Edits to a minibinder against a DUF4123 domain-containing protein

The target was a DUF4123 domain-containing protein from Litoreibacter albidus.

Target sequence: MPPAAGQTTVVAGITPVIPTAVCLQQTPIPDVVPLDSQTGIWPLKTVPDTLLDALFAQPEPTAAEIAEYGDKIAVPPMKTYVVIDTAKLVQGRSVVEACDLPWRCLLKGEVAEELGDVLPYLVELDQDARFTRVLLTHLPDVAQEMATMHLCHKEPGIFIRSRADMDTLWGHLRKYTRVSDDAGKWYYFRFWEGRNLSGVLEAMSQNQLTQFFRGIASIVAVYRGAAAWKAEVYSLEEA

Starting binder sequence: MESLEEAAKKAAEILKEKAEKKGLEYLVIFIESIQAEIELAKKFSPEDREDYYSQALAVLSNLEDRFFGEIS

A model of the two together, with the target as the first chain:
Amino acid sequence: MPPAAGQTTVVAGITPVIPTAVCLQQTPIPDVVPLDSQTGIWPLKTVPDTLLDALFAQPEPTAAEIAEYGDKIAVPPMKTYVVIDTAKLVQGRSVVEACDLPWRCLLKGEVAEELGDVLPYLVELDQDARFTRVLLTHLPDVAQEMATMHLCHKEPGIFIRSRADMDTLWGHLRKYTRVSDDAGKWYYFRFWEGRNLSGVLEAMSQNQLTQFFRGIASIVAVYRGAAAWKAEVYSLEEA
Amino acid sequence: MESLEEAAKKAAEILKEKAEKKGLEYLVIFIESIQAEIELAKKFSPEDREDYYSQALAVLSNLEDRFFGEIS
Repeated sequence: MPPAAGQTTVVAGITPVIPTAVCLQQTPIPDVVPLDSQTGIWPLKTVPDTLLDALFAQPEPTAAEIAEYGDKIAVPPMKTYVVIDTAKLVQGRSVVEACDLPWRCLLKGEVAEELGDVLPYLVELDQDARFTRVLLTHLPDVAQEMATMHLCHKEPGIFIRSRADMDTLWGHLRKYTRVSDDAGKWYYFRFWEGRNLSGVLEAMSQNQLTQFFRGIASIVAVYRGAAAWKAEVYSLEEA
Repeated sequence: MESLEEAAKKAAEILKEKAEKKGLEYLVIFIESIQAEIELAKKFSPEDREDYYSQALAVLSNLEDRFFGEIS
């Protein structure tokens, strides 16, 4: 039996269009080495070599992207965002708001007032930015709380590859910060917790995956494994 | 000797009670969301499960420091 990709709509007298099935692809990047102090090196790397393509490559537009934007030359460059969990950082709000990159908080209103500076932030990264380097640096001989020097060891969030601008991606991601159970009790869906992402995405239906990944080319989670640092790249492929 | 799972569950319950007594309704929901994640983690591989419990404890510790830490 073919897997359902979502709702099928039938119009009287017309053969129904079967939605394209999608499957979640998980691509490991083993043996990641966070950046060190890079003593004697100029210019400083901002991205570990094994992560460079996953985080900052400029892929050719896909046929779906060309159709969406109308023309190949109208397809915007691929951007890189991070969703930062400031609950994991000492003075995390201040760290993000001072990073010299565009940012928006994913929560607002009474929630944001009460929670203060333990809120998720969306940041648009630049490959050359100091903040990008700090996110991917771990200095074992420096105090773990020195957020201006290294953050990789805090596993502060997930990276998102998207052609969407900040406002569009921000509006999309805000739709997913909350979920409800069958009794109507709501919870935060903390999709920026990279270690949970495999299990969470595998539990989604095809319709949920298609909706969640709309405008998202891939998600990259970087974390410490038992023997070495690693990353997982999550994307949707047509089945 | 306490497993990481039991430590995370206990820390979450203690912190939730503190938040309830202070009327911090959104913090309560935050903690309940972590409690739900702890339950979902039972479906992970043993290694992934243990890694999640360790991260959950770190987040709960930061929340406790932020909302209930001593004023200096």

All structures and effects on binding described here were predicted by computation, and none was measured experimentally.

(1) E25Q/E32Y/S33H/F67Y gave a large predicted loss against the starting binder, which served as the reference until a mutant improved on it. Binder E32 had formed a salt bridge with target K185, and binder S33 had hydrogen-bonded to the backbone of target Y188. The edits removed that charge and enlarged the serine, but the mutant could not be placed reliably, so the cause remained uncertain.

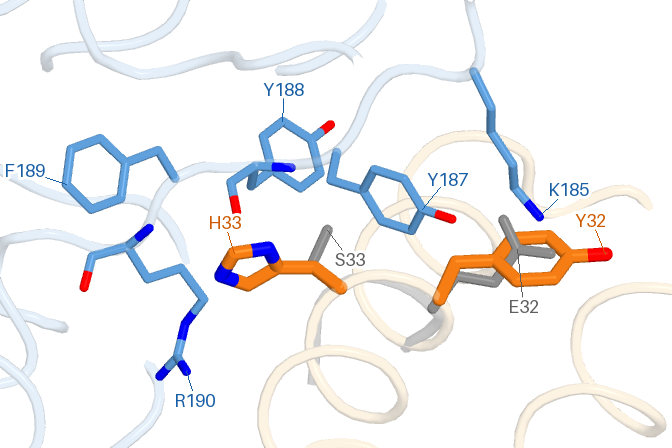
S33H and E32Y, overlaid on the reference pose near target K185, Y187 and Y188, with old side chains in gray, new ones in orange and target residues in blue. In every panel, a dashed line is a polar contact in that particular model; the discussion ignores those that don't recur across predictions.

(2) I29Y/D51W/Q55N/V59Q was computed to be strongly unfavorable. Binder W51 still lay against target R195 but lacked the aspartate's salt bridge, and the shorter N55 lost the hydrogen bond to target E155. Binder Y29 no longer touched target Y188, whose backbone also lost its bond to binder S33. New hydrogen bonds from binder Q59 and S33 to target R190 apparently did not compensate.

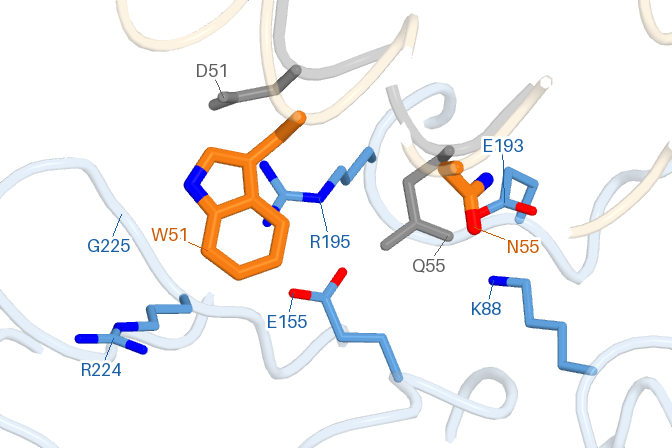
D51W and Q55N with target K88, E155, E193 and R195.

(3) R66K left the modelled interaction essentially unchanged and was not retained. Like arginine, the lysine in binder helix 3 formed a salt bridge with target D117 and hydrogen bonds to the backbone of target L89 and D117. It also reached the backbone of target T86. Either positively charged donor seemed to suit this site.

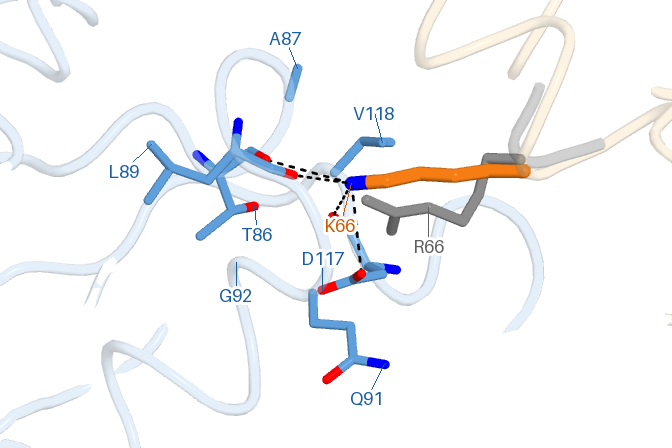
R66K with target T86, L89, D117 and V118.

(4) With Q55W, the modelled interaction got much weaker. The glutamine had hydrogen-bonded to target E155 and rested against target R195. Tryptophan spread across target K88, K154, E155 and R195 and bonded to target E193 instead. The broader contact did not explain the loss, although a rigid, bulky ring may have kept water from these charged residues without adequately replacing it.

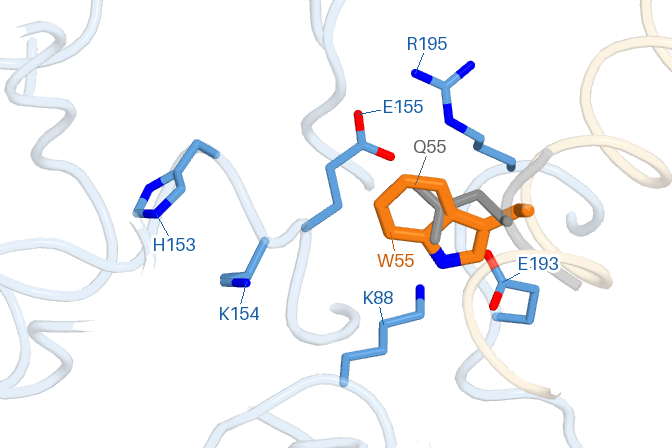
Q55W among target K88, K154, E155, E193 and R195.

(5) F30L/Q55E/V59I/R66M produced a large predicted loss, with no dependable binding geometry. Methionine could not reproduce the salt bridge from binder R66 to target D117, and Q55E put a negative charge at a position that had bonded to target E155. F30L also removed a ring from target Y188 and R190. Any of these could have contributed.

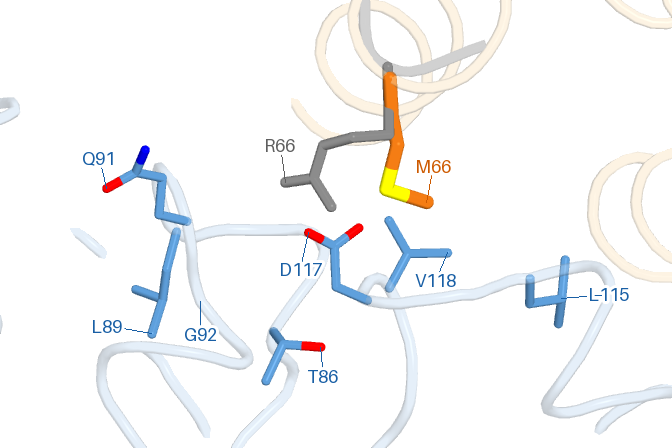
R66M, overlaid on the reference pose near target L89, D117 and V118.

(6) E32W/F44Y/N62V/L63M was computed to be highly unfavorable, and its position on the target was uncertain. Tryptophan lacked the charge that had paired binder E32 with target K185. The valine side chain could not replace the hydrogen bond from binder N62 to the backbone of target A87, so lost polar contacts were a plausible cause.

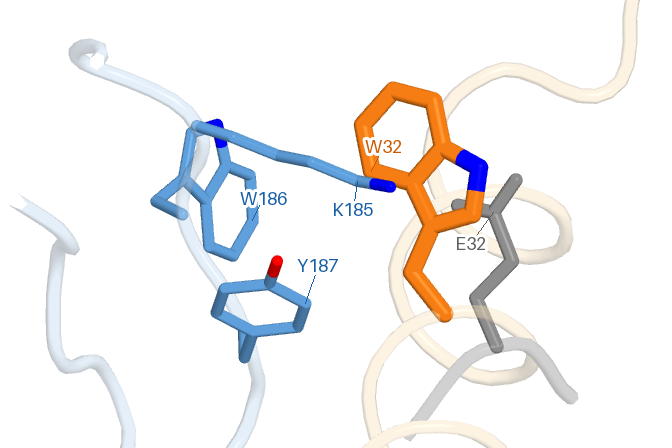
E32W with target K185, W186 and Y187.

(7) Y26W/F30L/S33R/F44G made the modelled interaction far weaker, and no reliable complex emerged. Binder Y26 had hydrogen-bonded to target E110 while fitting against target V111, E114 and W186. The edits altered this residue and others on the same face of helix 2, and removed the loop side chain that had touched target N196. Their effects could not be separated.

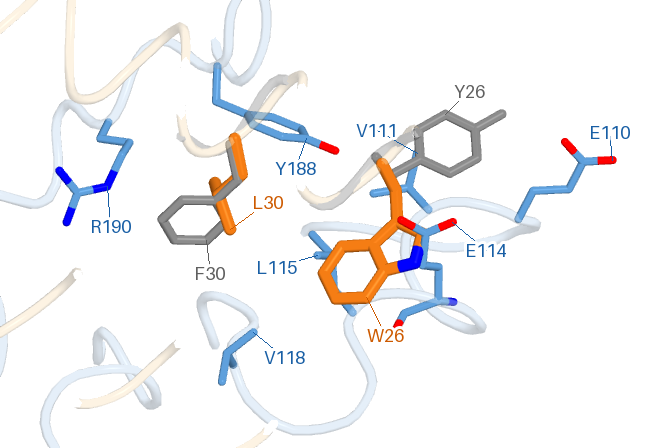
Y26W and F30L, overlaid on the reference pose near target E110, E114, Y188 and R190.

(8) For E32Q/S33M/E37Y/N62E, the predicted loss was large. The edits removed the acids that had paired with target K185 and R190, together with the serine hydroxyl beside target Y188. Helix 2 may have depended on these polar groups, but the mutant's placement was too uncertain to assign new contacts.

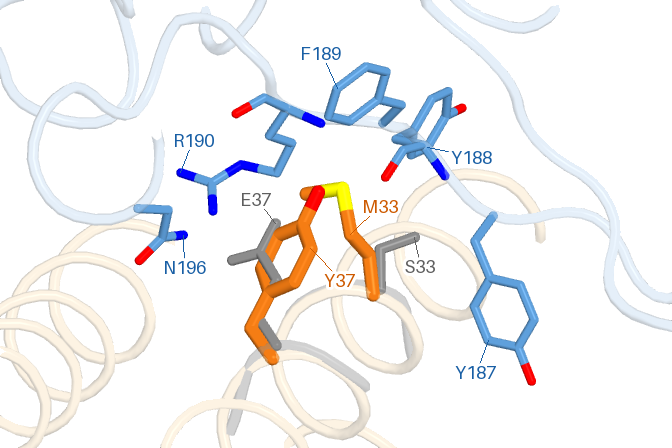
E37Y and S33M, overlaid on the reference pose near target Y187, Y188 and R190.

(9) S33R/E47D/Q55P/V59I was computed to be unfavorable. The binder adopted a different pose, in which its R33 formed a salt bridge with target E145 and its P55 met target R130 and T148. Arginine may have been too large for the serine's place beside target Y188, and proline may have disturbed helix 3.

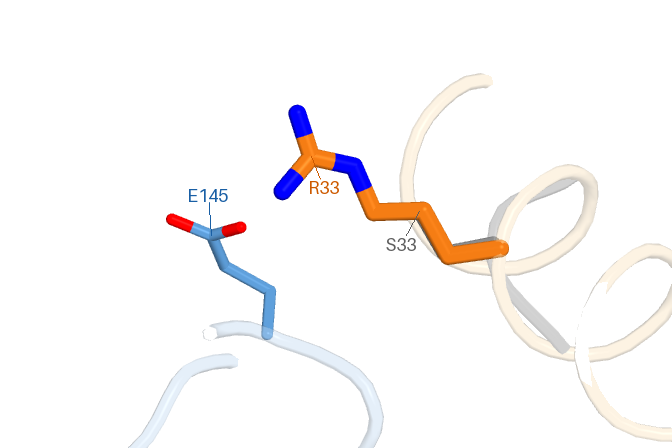
S33R with target E145, with the reference binder overlaid on the mutant's pose.

(10) F44M gave a predicted gain and became the reference. In the binder loop between helices 2 and 3, phenylalanine had contacted target N196, whereas methionine reached target R195 as well. The flexible side chain probably followed this surface more closely than the rigid ring had.

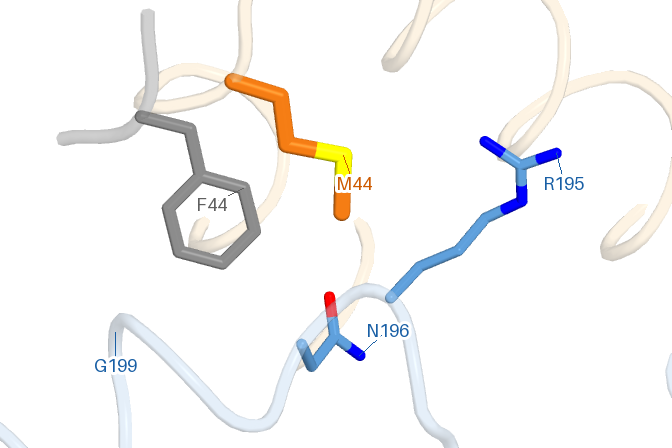
F44M with target R195, N196 and G199.

(11) Y26N/I29S/S33F/F67I greatly weakened the modelled interaction and left the binding mode unresolved. The edits shrank binder Y26 and I29, which had both lain against target W186, and binder F67, which had covered target L115 and V118. Lost nonpolar contact was a likely factor, perhaps with crowding by the new phenylalanine near target Y188.

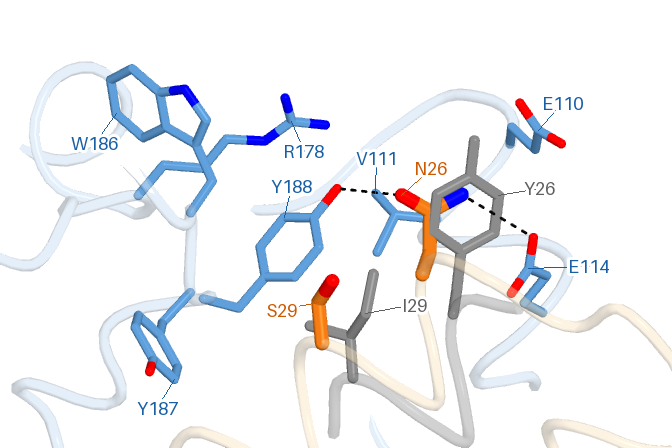
Y26N and I29S with target E110, E114, W186 and Y188.

(12) D48N was computed to be about neutral and was not carried forward. The binder gave up a salt bridge to target K230 but gained a hydrogen bond from the backbone of its N48 to target R195. Binder E47 also bonded to the backbone of target A226. These changes may have roughly cancelled.

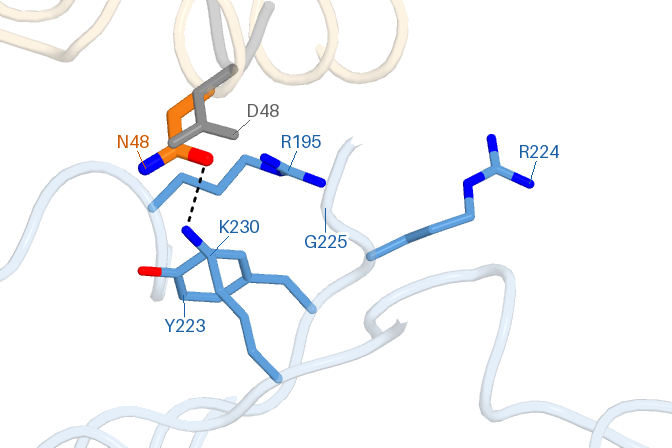
D48N with target R195, G225 and K230.

(13) With L40M/D48N/D51I/R66K, the modelled interaction got stronger, and this mutant, which retained F44M, became the reference. At target R195, binder I51 replaced a salt bridge with packing, while binder N48 and Q55 supplied hydrogen bonds. Binder M40 only grazed target N196 and V200. Binder K66 and E47 added bonds to the backbone of target T86 and A226, respectively. Arginine has both a hydrocarbon stem and a polar tip, so the mixed surroundings may have suited target R195. D48N and R66K had each been neutral alone, which pointed to the other edits or to the combination without isolating a cause.

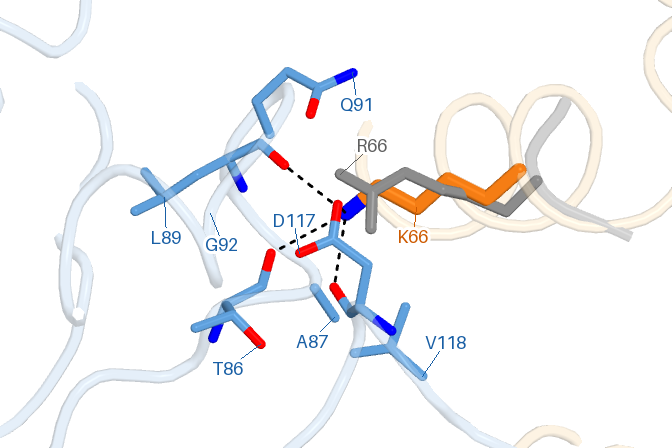
R66K beside target T86, L89, D117 and V118.

(14) L63F resulted in a predicted loss. Phenylalanine kept the leucine's contact with target V118 and extended to target A87. However, binder K66 lost its salt bridge with target D117, and binder Y26 no longer touched target L115. The larger ring may have displaced contacts worth more than those it added.

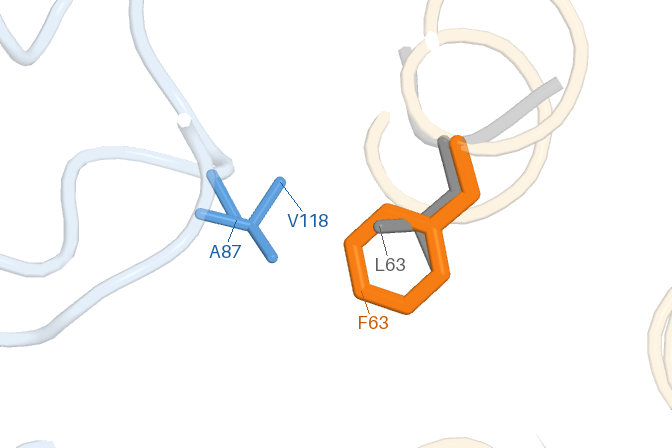
L63F with target A87 and V118.

(15) E47D brought no appreciable predicted change, and the reference was kept. The shorter acid still touched target A226 but no longer hydrogen-bonded to its backbone, suggesting that this bond contributed little.

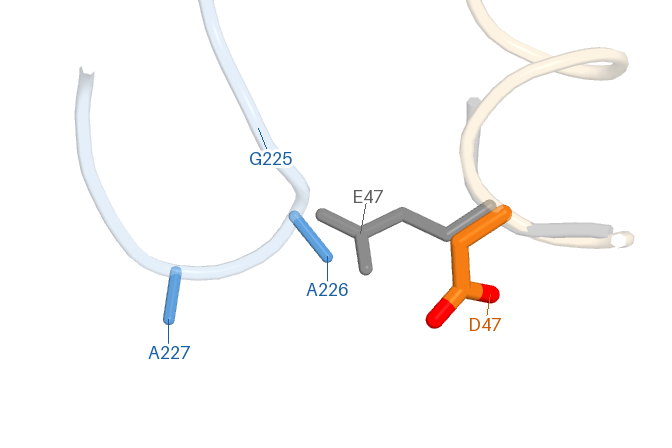
E47D with target G225, A226 and A227.

(16) I29V/E37R/M44W/N62W was computed to be very unfavorable. Reversing the charge at binder position 37 exchanged a salt bridge with target R190 for one with target E193. Binder W44 lost contact with target R195, and binder W62 lay against target V90 without the former bond to target A87. Hydrogen bonds from binder Q55 to target R195 and from binder K66 to target T86 also disappeared, so the damage may have been cumulative.

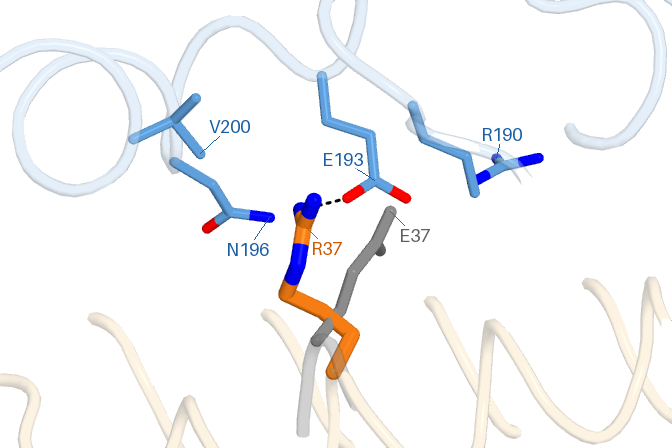
E37R with target R190, E193 and N196.

(17) E25A/I29A/E47Q/N62F led to a large predicted loss. The binder settled in another pose, with its F62 against target A98 and D100. The contacts of binder position 29 with target W186 and Y188 were gone, as was the bond from binder position 62 to target A87. Weakening both helices' hold may have allowed the move.

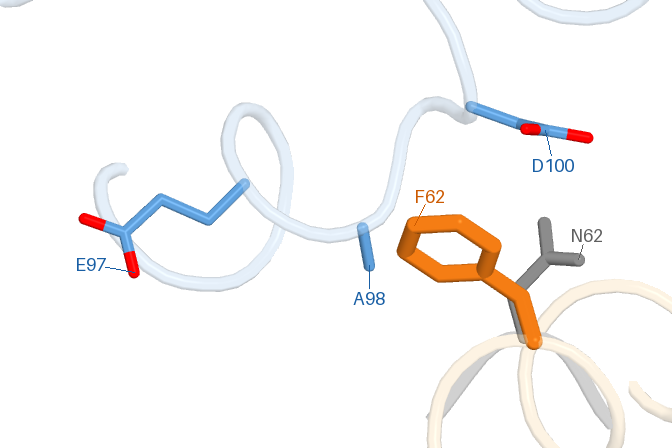
N62F with target E97, A98 and D100, with the reference binder overlaid on the mutant's pose.

(18) With Y26N/I29K/M44F/N48E, the modelled interaction got much weaker, and no trustworthy placement was found. The edits put polar or charged side chains where binder Y26 and I29 had met target W186. They also reversed the favorable F44M edit and replaced the asparagine bonded to target R195. Their individual contributions remained unknown.

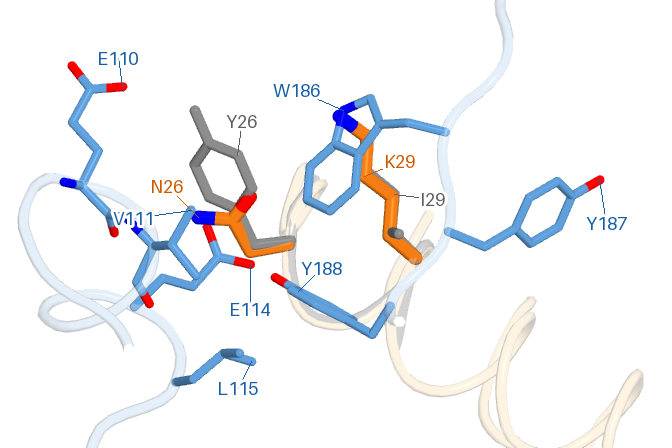
Y26N and I29K, overlaid on the reference pose near target E110, E114, W186 and Y188.

The best design overall was mutant 13, which carried L40M/F44M/D48N/D51I/R66K relative to the starting binder. It showed a large predicted gain over that binder, and its interface was modelled with confidence.

Final binder sequence: MESLEEAAKKAAEILKEKAEKKGLEYLVIFIESIQAEIEMAKKMSPENREIYYSQALAVLSNLEDKFFGEIS

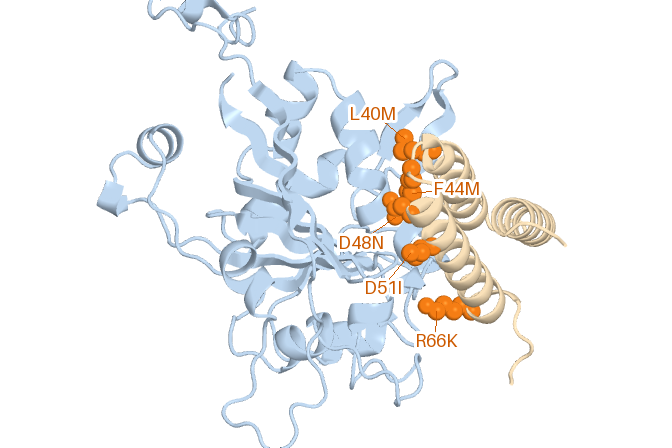
The final complex, with the target in pale blue, the binder in pale orange and side chains that differ from the start as orange spheres.

Along binder helix 2, the predictions favored keeping aromatic Y26 and F30 and aliphatic L27 and I29 over the surface formed by target V111, L115, V118, W186 and Y188. The backbone at the start of this helix bonded to target E114. Further along, the small, polar binder S33 bonded to the backbone of target Y188, and acidic binder E32 and E37 paired with target K185 and R190. These preferences rested on modelled contacts and combined edits, since none of these positions was edited alone.

In the binder's loop and helix 3, single edits favored methionine over phenylalanine at 44, glutamine over tryptophan at 55 and leucine over phenylalanine at 63. Position 66 accepted lysine or arginine opposite target D117, and position 47 accepted either acid. The best design surrounded target R195 with nonpolar binder M44 and I51 and hydrogen-bonding binder N48 and Q55. It also kept polar binder N62 at target A87 and aromatic binder F67 on target L115 and V118. The predictions argued against bulky rings at binder positions 55 and 63, even where they touched more of the target, and against replacing several of helix 2's contact residues at once.